Engineer: What is the target?

Analyst: It is Dps, the DNA starvation/stationary phase protection protein, from a Dehalococcoidia bacterium. The site is a mostly helical surface, mixing hydrophobic and charged side chains, with adjoining loops.

Engineer: The target sequence is MVTKTEILTAPVGALAAGRRAEIIAELNTNLAYLTDLHVSAKQAHWNVHGPNFVGLHGLFDTITFAARDYADLVAERVLALRGTAHGTIADVASMEEIRPFPTDEHGWEELTRAVRDRLITAAERMRLSATSTDDEQVTQDIYIEVIRGLEKWAWMLEAHLS

The starting design, an 84-residue minibinder, is GDDDSWAEALAELRDDFIARYERKYNERRRRRRNGGGDDDDDLDDDELFEIFMEVMEELDDEWDRAWDRMAEREFGRRRRRRSS

Here is the predicted structure of the unmutated complex.
Amino acid sequence: MVTKTEILTAPVGALAAGRRAEIIAELNTNLAYLTDLHVSAKQAHWNVHGPNFVGLHGLFDTITFAARDYADLVAERVLALRGTAHGTIADVASMEEIRPFPTDEHGWEELTRAVRDRLITAAERMRLSATSTDDEQVTQDIYIEVIRGLEKWAWMLEAHLS
Amino acid sequence: GDDDSWAEALAELRDDFIARYERKYNERRRRRRNGGGDDDDDLDDDELFEIFMEVMEELDDEWDRAWDRMAEREFGRRRRRRSS
């Protein structure tokens, strides 16, 4: 297992400076998607009604904490590459590609779909990032680990939508 | 053909999930009826969630093994195994 210390301290000297900047920018884009997922899952956690309330209430909150942890991994890699992490609400709001979450929704099925869709979108974007990062394997390994989590949560939510 | 083995693995895991869930659901309903307290044919939300989590826990290793095979194919040997 790669430890958090190994992730944060892995050498950066093999990367050209321009390539390092590209990797940092991609990490920050993924950080924004994870930050959005975090707040969206929490919104769903607060507002869910209907059958399976206890199960989904707990599951959405678990996803909220997982998204925060994934964001930490990504942000800390930005810092290890000597970049600046950008994960404020304003940074997330500036991302035009992130669609609005249904903030007035209380229905369990609609909220489950909305959170599942965000998990899948974040995972699909991060798969593209991982595929394009063969030249920096520590960052790629972080992406693969986060994708595993995102897709497992999406699969769990999909099981509710049967 | 079917070149997307990950989609196949997820479908098989879903089928396995459904089968396990139905067995546990039916077993718990049978116990309620045998216990004589059948005022309601269905289990409550807490019981349904318990079954869900039990099945997810039972499938956790299988899910991770399927993931590891997909990740090796798609990303090469970049994954790491967490020691238990």

Analyst: All structures and binding effects here are predicted by computation, not measured. Each mutant is compared with the working design, the best one so far.

Engineer: What does R78P do, in the loop after the binder's helix 2?

Analyst: The score is essentially unchanged, so the working design stays. Proline gives up the arginine's salt bridge to target D134 and hydrogen bond to Q140. Binder R77 picks up target Q140 and D141, which may compensate.

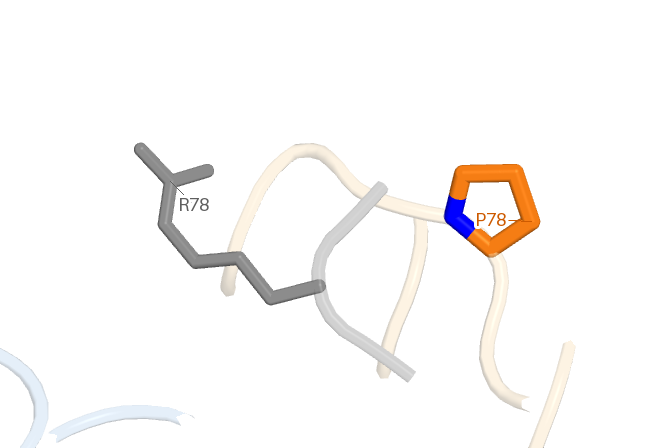
R78P, old binder overlaid on the new pose, with the old side chain gray and the new orange; target residues, blue in close-ups, are too distant to appear. Only one of the repeated predictions is pictured each time, with dashes for its possible hydrogen bonds; a bond that most other predictions lack is treated as absent in the text.

Engineer: And M70L with E74G, in helix 2?

Analyst: That mutant is far inferior by the score and is dropped. Binder M70 packs against target R127 and binder E74 pairs with its charge, but the mutant has no reliable placement. Glycine may weaken the helix, though neither change is isolated.

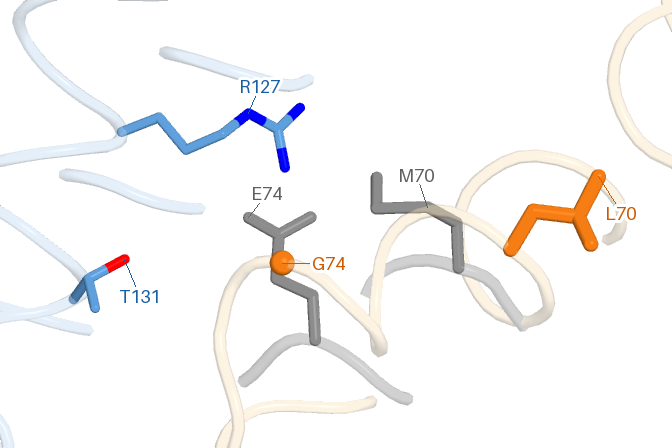
E74G and M70L, with target R127 and T131.

Engineer: How about M70Q with R78M?

Analyst: It scores about level and is not kept. Both positions lose steady contact, while binder W67 reaches target R127 and binder R77 hydrogen-bonds to target Q140. Neither original side chain seems essential.

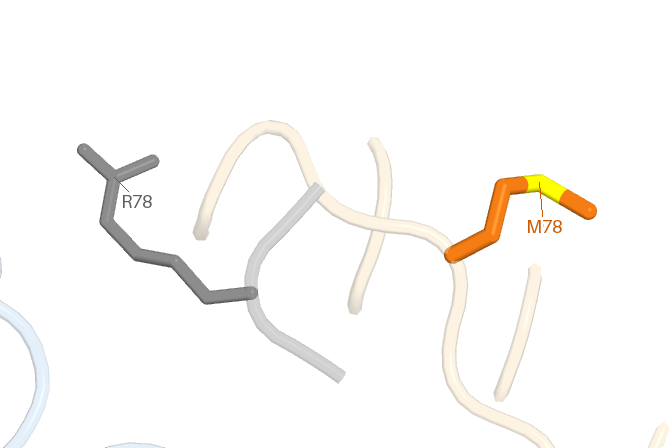
R78M, with the old binder overlaid on the new pose and no target residue near enough to draw.

Engineer: What about L13W, in helix 1?

Analyst: By the score it is far inferior, so leucine stays. Binder L13 rests against target W155, whereas the mutant cannot be placed with confidence. The larger ring probably has no room there.

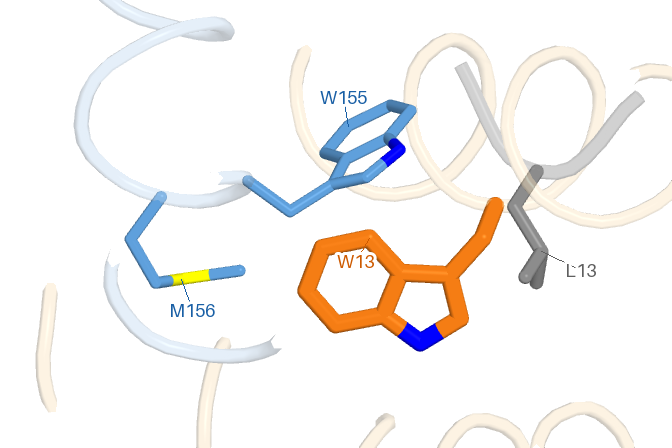
L13W, with target W155 and M156.

Engineer: How do L10F, D45Q, F49A and M56L fare together?

Analyst: They are inferior by the score and are left behind. Binder F10 keeps target W155 and adds E158, Q45 settles against target P51, and A49 shifts from target G55 to V54. Binder L56 retains the methionine's contacts with target W155 and M156. Elsewhere, binder F52 loses target M156. Poorer hydrophobic packing is plausible, but no single change can be blamed.

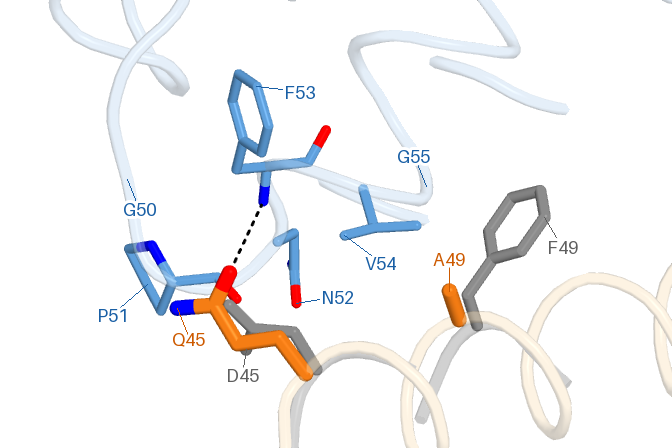
D45Q and F49A, with target residues G50 through G55.

Engineer: And F52M, in helix 2?

Analyst: This mutant is superior by the score and becomes the working design. The phenylalanine touches target M156 and H160; methionine keeps them and reaches G55 and L59. Binder F17 also gains target M156 and H160. A flexible chain probably fits between these target segments better than a rigid ring.

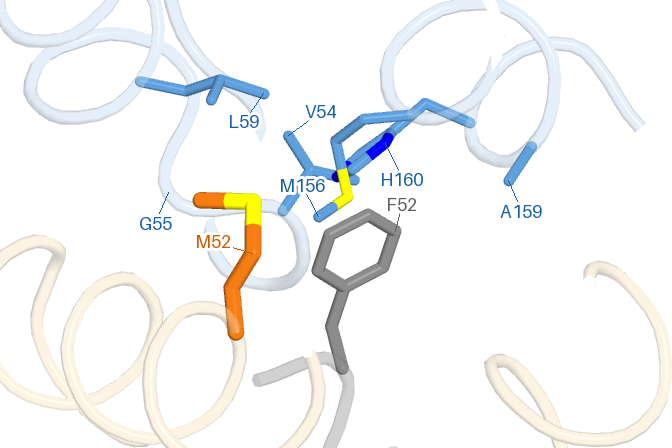
F52M, with target V54, G55, L59, M156, A159 and H160.

Engineer: What happens with D64S and R78K?

Analyst: The score marks the pair as inferior, and it is discarded. Binder D64 forms salt bridges with target R148 and K152, while serine only grazes R148. Position 78, already marginal in this pose, makes no steady contact as lysine. Since it tolerates other replacements, the lost acid is the likelier cause.

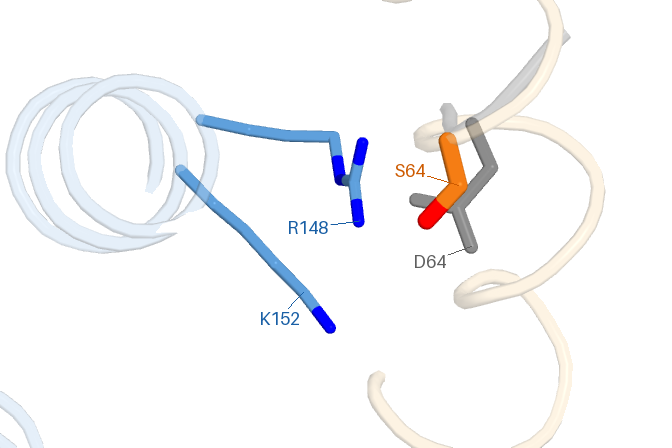
D64S, with target R148 and K152.

Engineer: What of L13I, D45F, M56A and R78I?

Analyst: The combination is far inferior by the score and goes no further. Binder I13 still meets target W155, F45 lies against target P51, N52 and V54, and I78 has no stable partner. Shrinking binder M56 to alanine loses target K152 and W153, keeping only M156. That may leave a cavity, although the other changes could contribute.

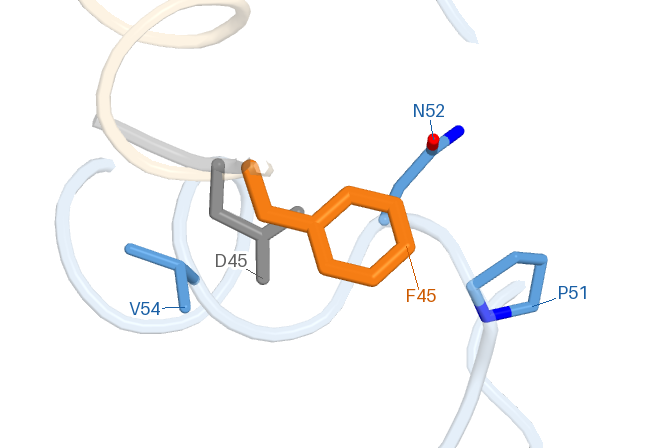
D45F, with the old binder overlaid on the new pose, beside target P51, N52 and V54.

Engineer: And W67Y with D68E, in helix 2?

Analyst: Inferior by the score, so neither is adopted. Tyrosine keeps target I147 and R148 and hydrogen-bonds to the R148 backbone, but loses E151. The longer acid at binder 68 no longer forms a salt bridge with target R148, and binder D64 loses target K152. The contacts do not show which loss matters.

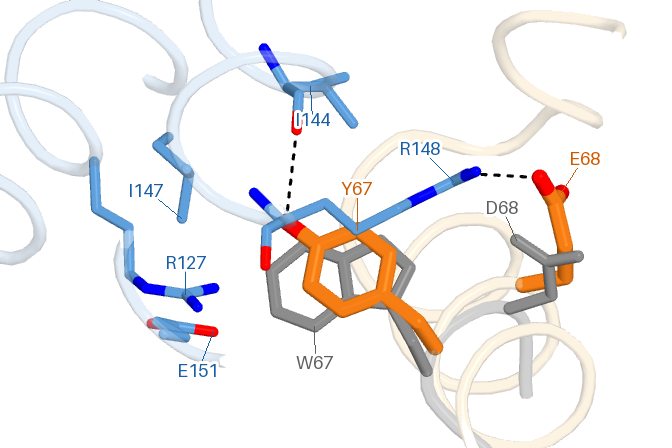
W67Y and D68E, with target R127, I144, I147, R148 and E151.

Engineer: How about W67F with F75W?

Analyst: The score rates this mutant superior, and both changes enter the working design. Binder F67 trades target E151 for I144 while keeping I147 and R148. Binder W75 retains target A130 and I144, adds R127 and I147, and hydrogen-bonds to T131. The rings may cover this hydrophobic patch better, even though binder E74 loses its salt bridge to target R127. The credit belongs to the pair.

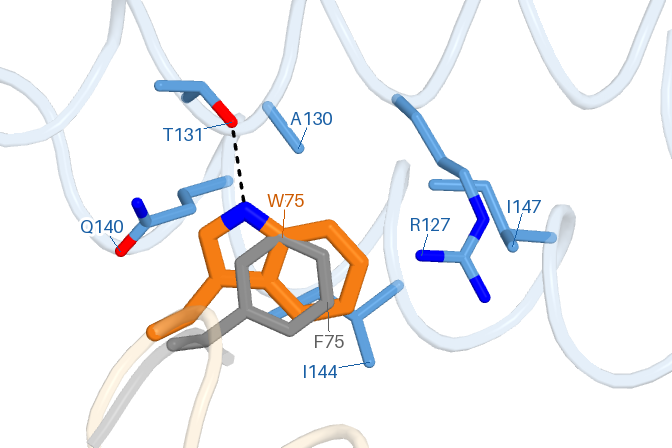
F75W, with target R127, A130, T131, Q140, I144 and I147.

Engineer: What do R14K and W63T do?

Analyst: They come out far inferior by the score and are rejected. In the working design, binder R14 touches target A159 and binder W63 spans target E151, K152 and W155. The mutant has no dependable pose. Losing the broad ring seems more disruptive than swapping basic residues, but they are not separated.

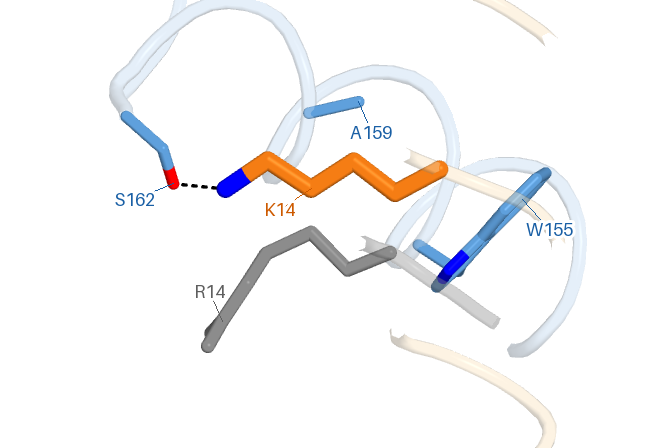
R14K, with target W155, A159 and S162.

Engineer: And W6Y, F17Y, D60Q and A71V?

Analyst: Together they are superior by the score, and all carry forward. Binder Y6 hydrogen-bonds to target E151, which the tryptophan only brushes. Binder Y17 keeps the phenylalanine's packing on target W155, M156 and A159 and adds a hydrogen bond to H160. Binder V71 reaches target I144, where alanine has no steady contact. Binder Q60 gives up the salt bridge to target K152. The gains plausibly outweigh that loss, though their shares are unknown.

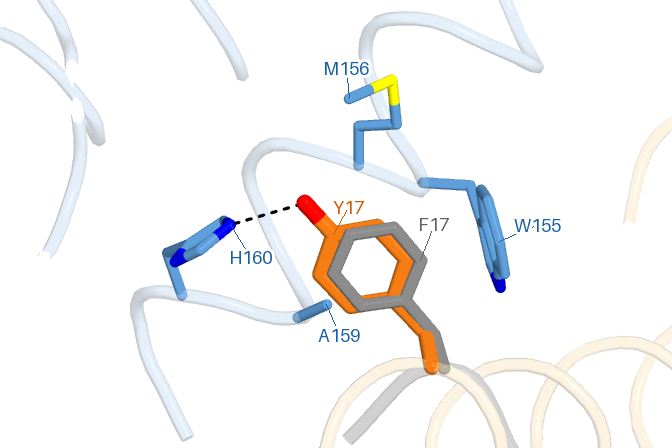
F17Y, with target W155, M156, A159 and H160.

Engineer: What about L48Y, in helix 2?

Analyst: The score hardly moves, and leucine stays. It skims the target loop around P51 to G55, while tyrosine leans on V54. Extra bulk at this edge seems to bring little.

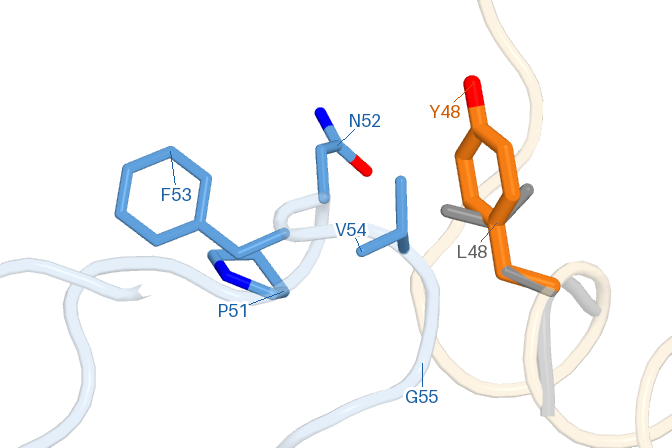
L48Y, with target residues P51 through G55.

Engineer: How do Y21L and M52N compare?

Analyst: They roughly tie with the working design and are not taken up. Binder L21 mostly loses the tyrosine's packing on target H160. Asparagine at binder 52 keeps target L59 and M156 and hydrogen-bonds to H160 and the V54 backbone. Those bonds may offset lost packing, so this position need not be hydrophobic.

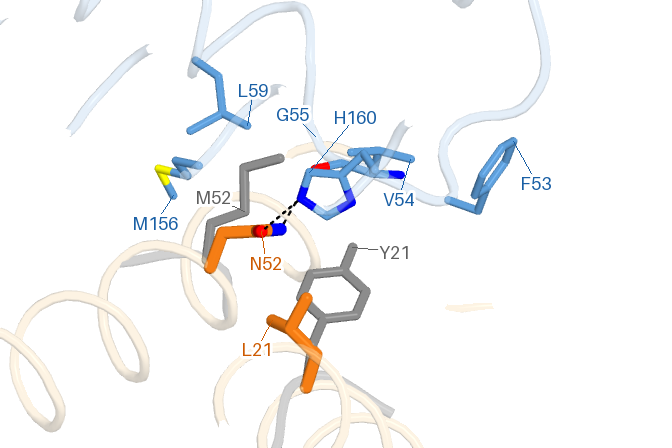
M52N and Y21L, with target F53, V54, G55, L59, M156 and H160.

Engineer: And F49L with R82G?

Analyst: The score shows no real difference, so the working design holds. Binder L49 keeps target G58 but loses L59, and glycine removes the faint contact of the binder's tail with target M1 and E6. Small packing gains elsewhere may balance this.

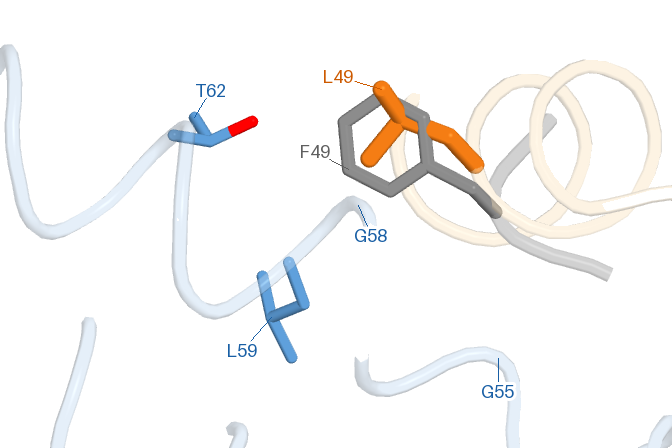
F49L, with target G55, G58, L59 and T62.

Engineer: What does D68A with E74Q do?

Analyst: It is comparable by the score and is not retained. Binder A68 loses the salt bridge to target R148, while Q74, like the glutamate, only brushes target R127. Binder Q60 gains a hydrogen bond to target K152. Both acids appear dispensable here.

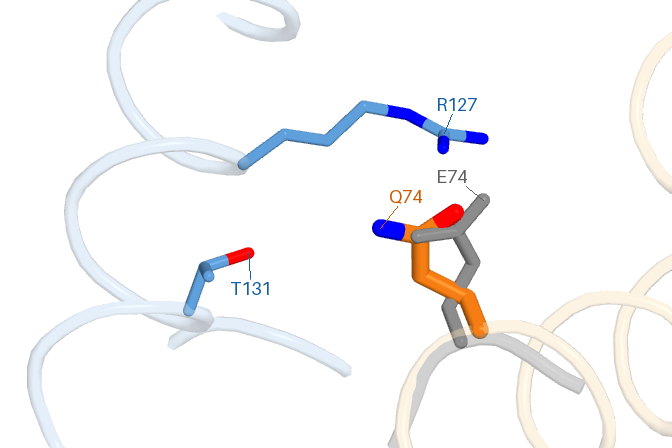
E74Q, with target R127 and T131.

Engineer: Which design is best overall?

Analyst: The one carrying W6Y, F17Y, F52M, D60Q, W67F, A71V and F75W. It is far superior to the start by the score, with a confidently predicted interface. Its sequence is GDDDSYAEALAELRDDYIARYERKYNERRRRRRNGGGDDDDDLDDDELFEIMMEVMEELQDEWDRAFDRMVEREWGRRRRRRSS

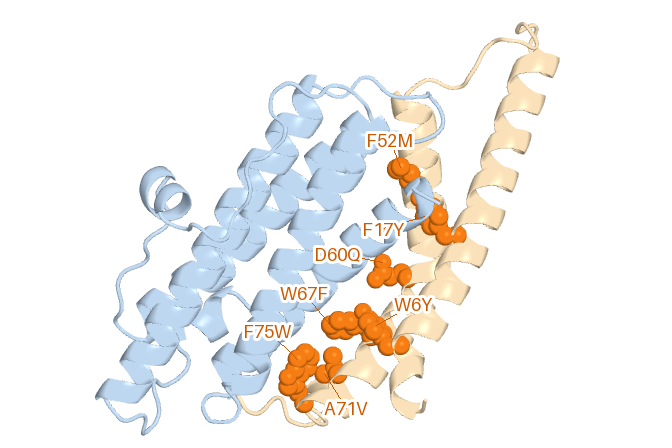
The final complex, target pale blue and binder pale orange, with side chains that differ from the start as orange spheres.

Engineer: So what does this target want from a binder?

Analyst: The predictions favor close packing around target W155 and M156, supplied by leucines at binder 10 and 13, tyrosine at 17, methionine at 56 and tryptophan at 63. At binder 52, methionine beats phenylalanine, and asparagine appears workable. The patch around target I144 and I147 suits binder F67, V71 and W75.

Favored designs also place hydrogen-bonding rings at the margins, with binder Y6, Y17 and W75 meeting target E151, H160 and T131. An acid at binder 64, facing target R148, looks worth keeping, while the charges at binder 60, 68, 74 and 78 seem negotiable.

The clearest thing to avoid is tryptophan at binder 13. Shrinking binder 56 or 63 and putting glycine at 74 also look risky, though that evidence comes only from combined changes.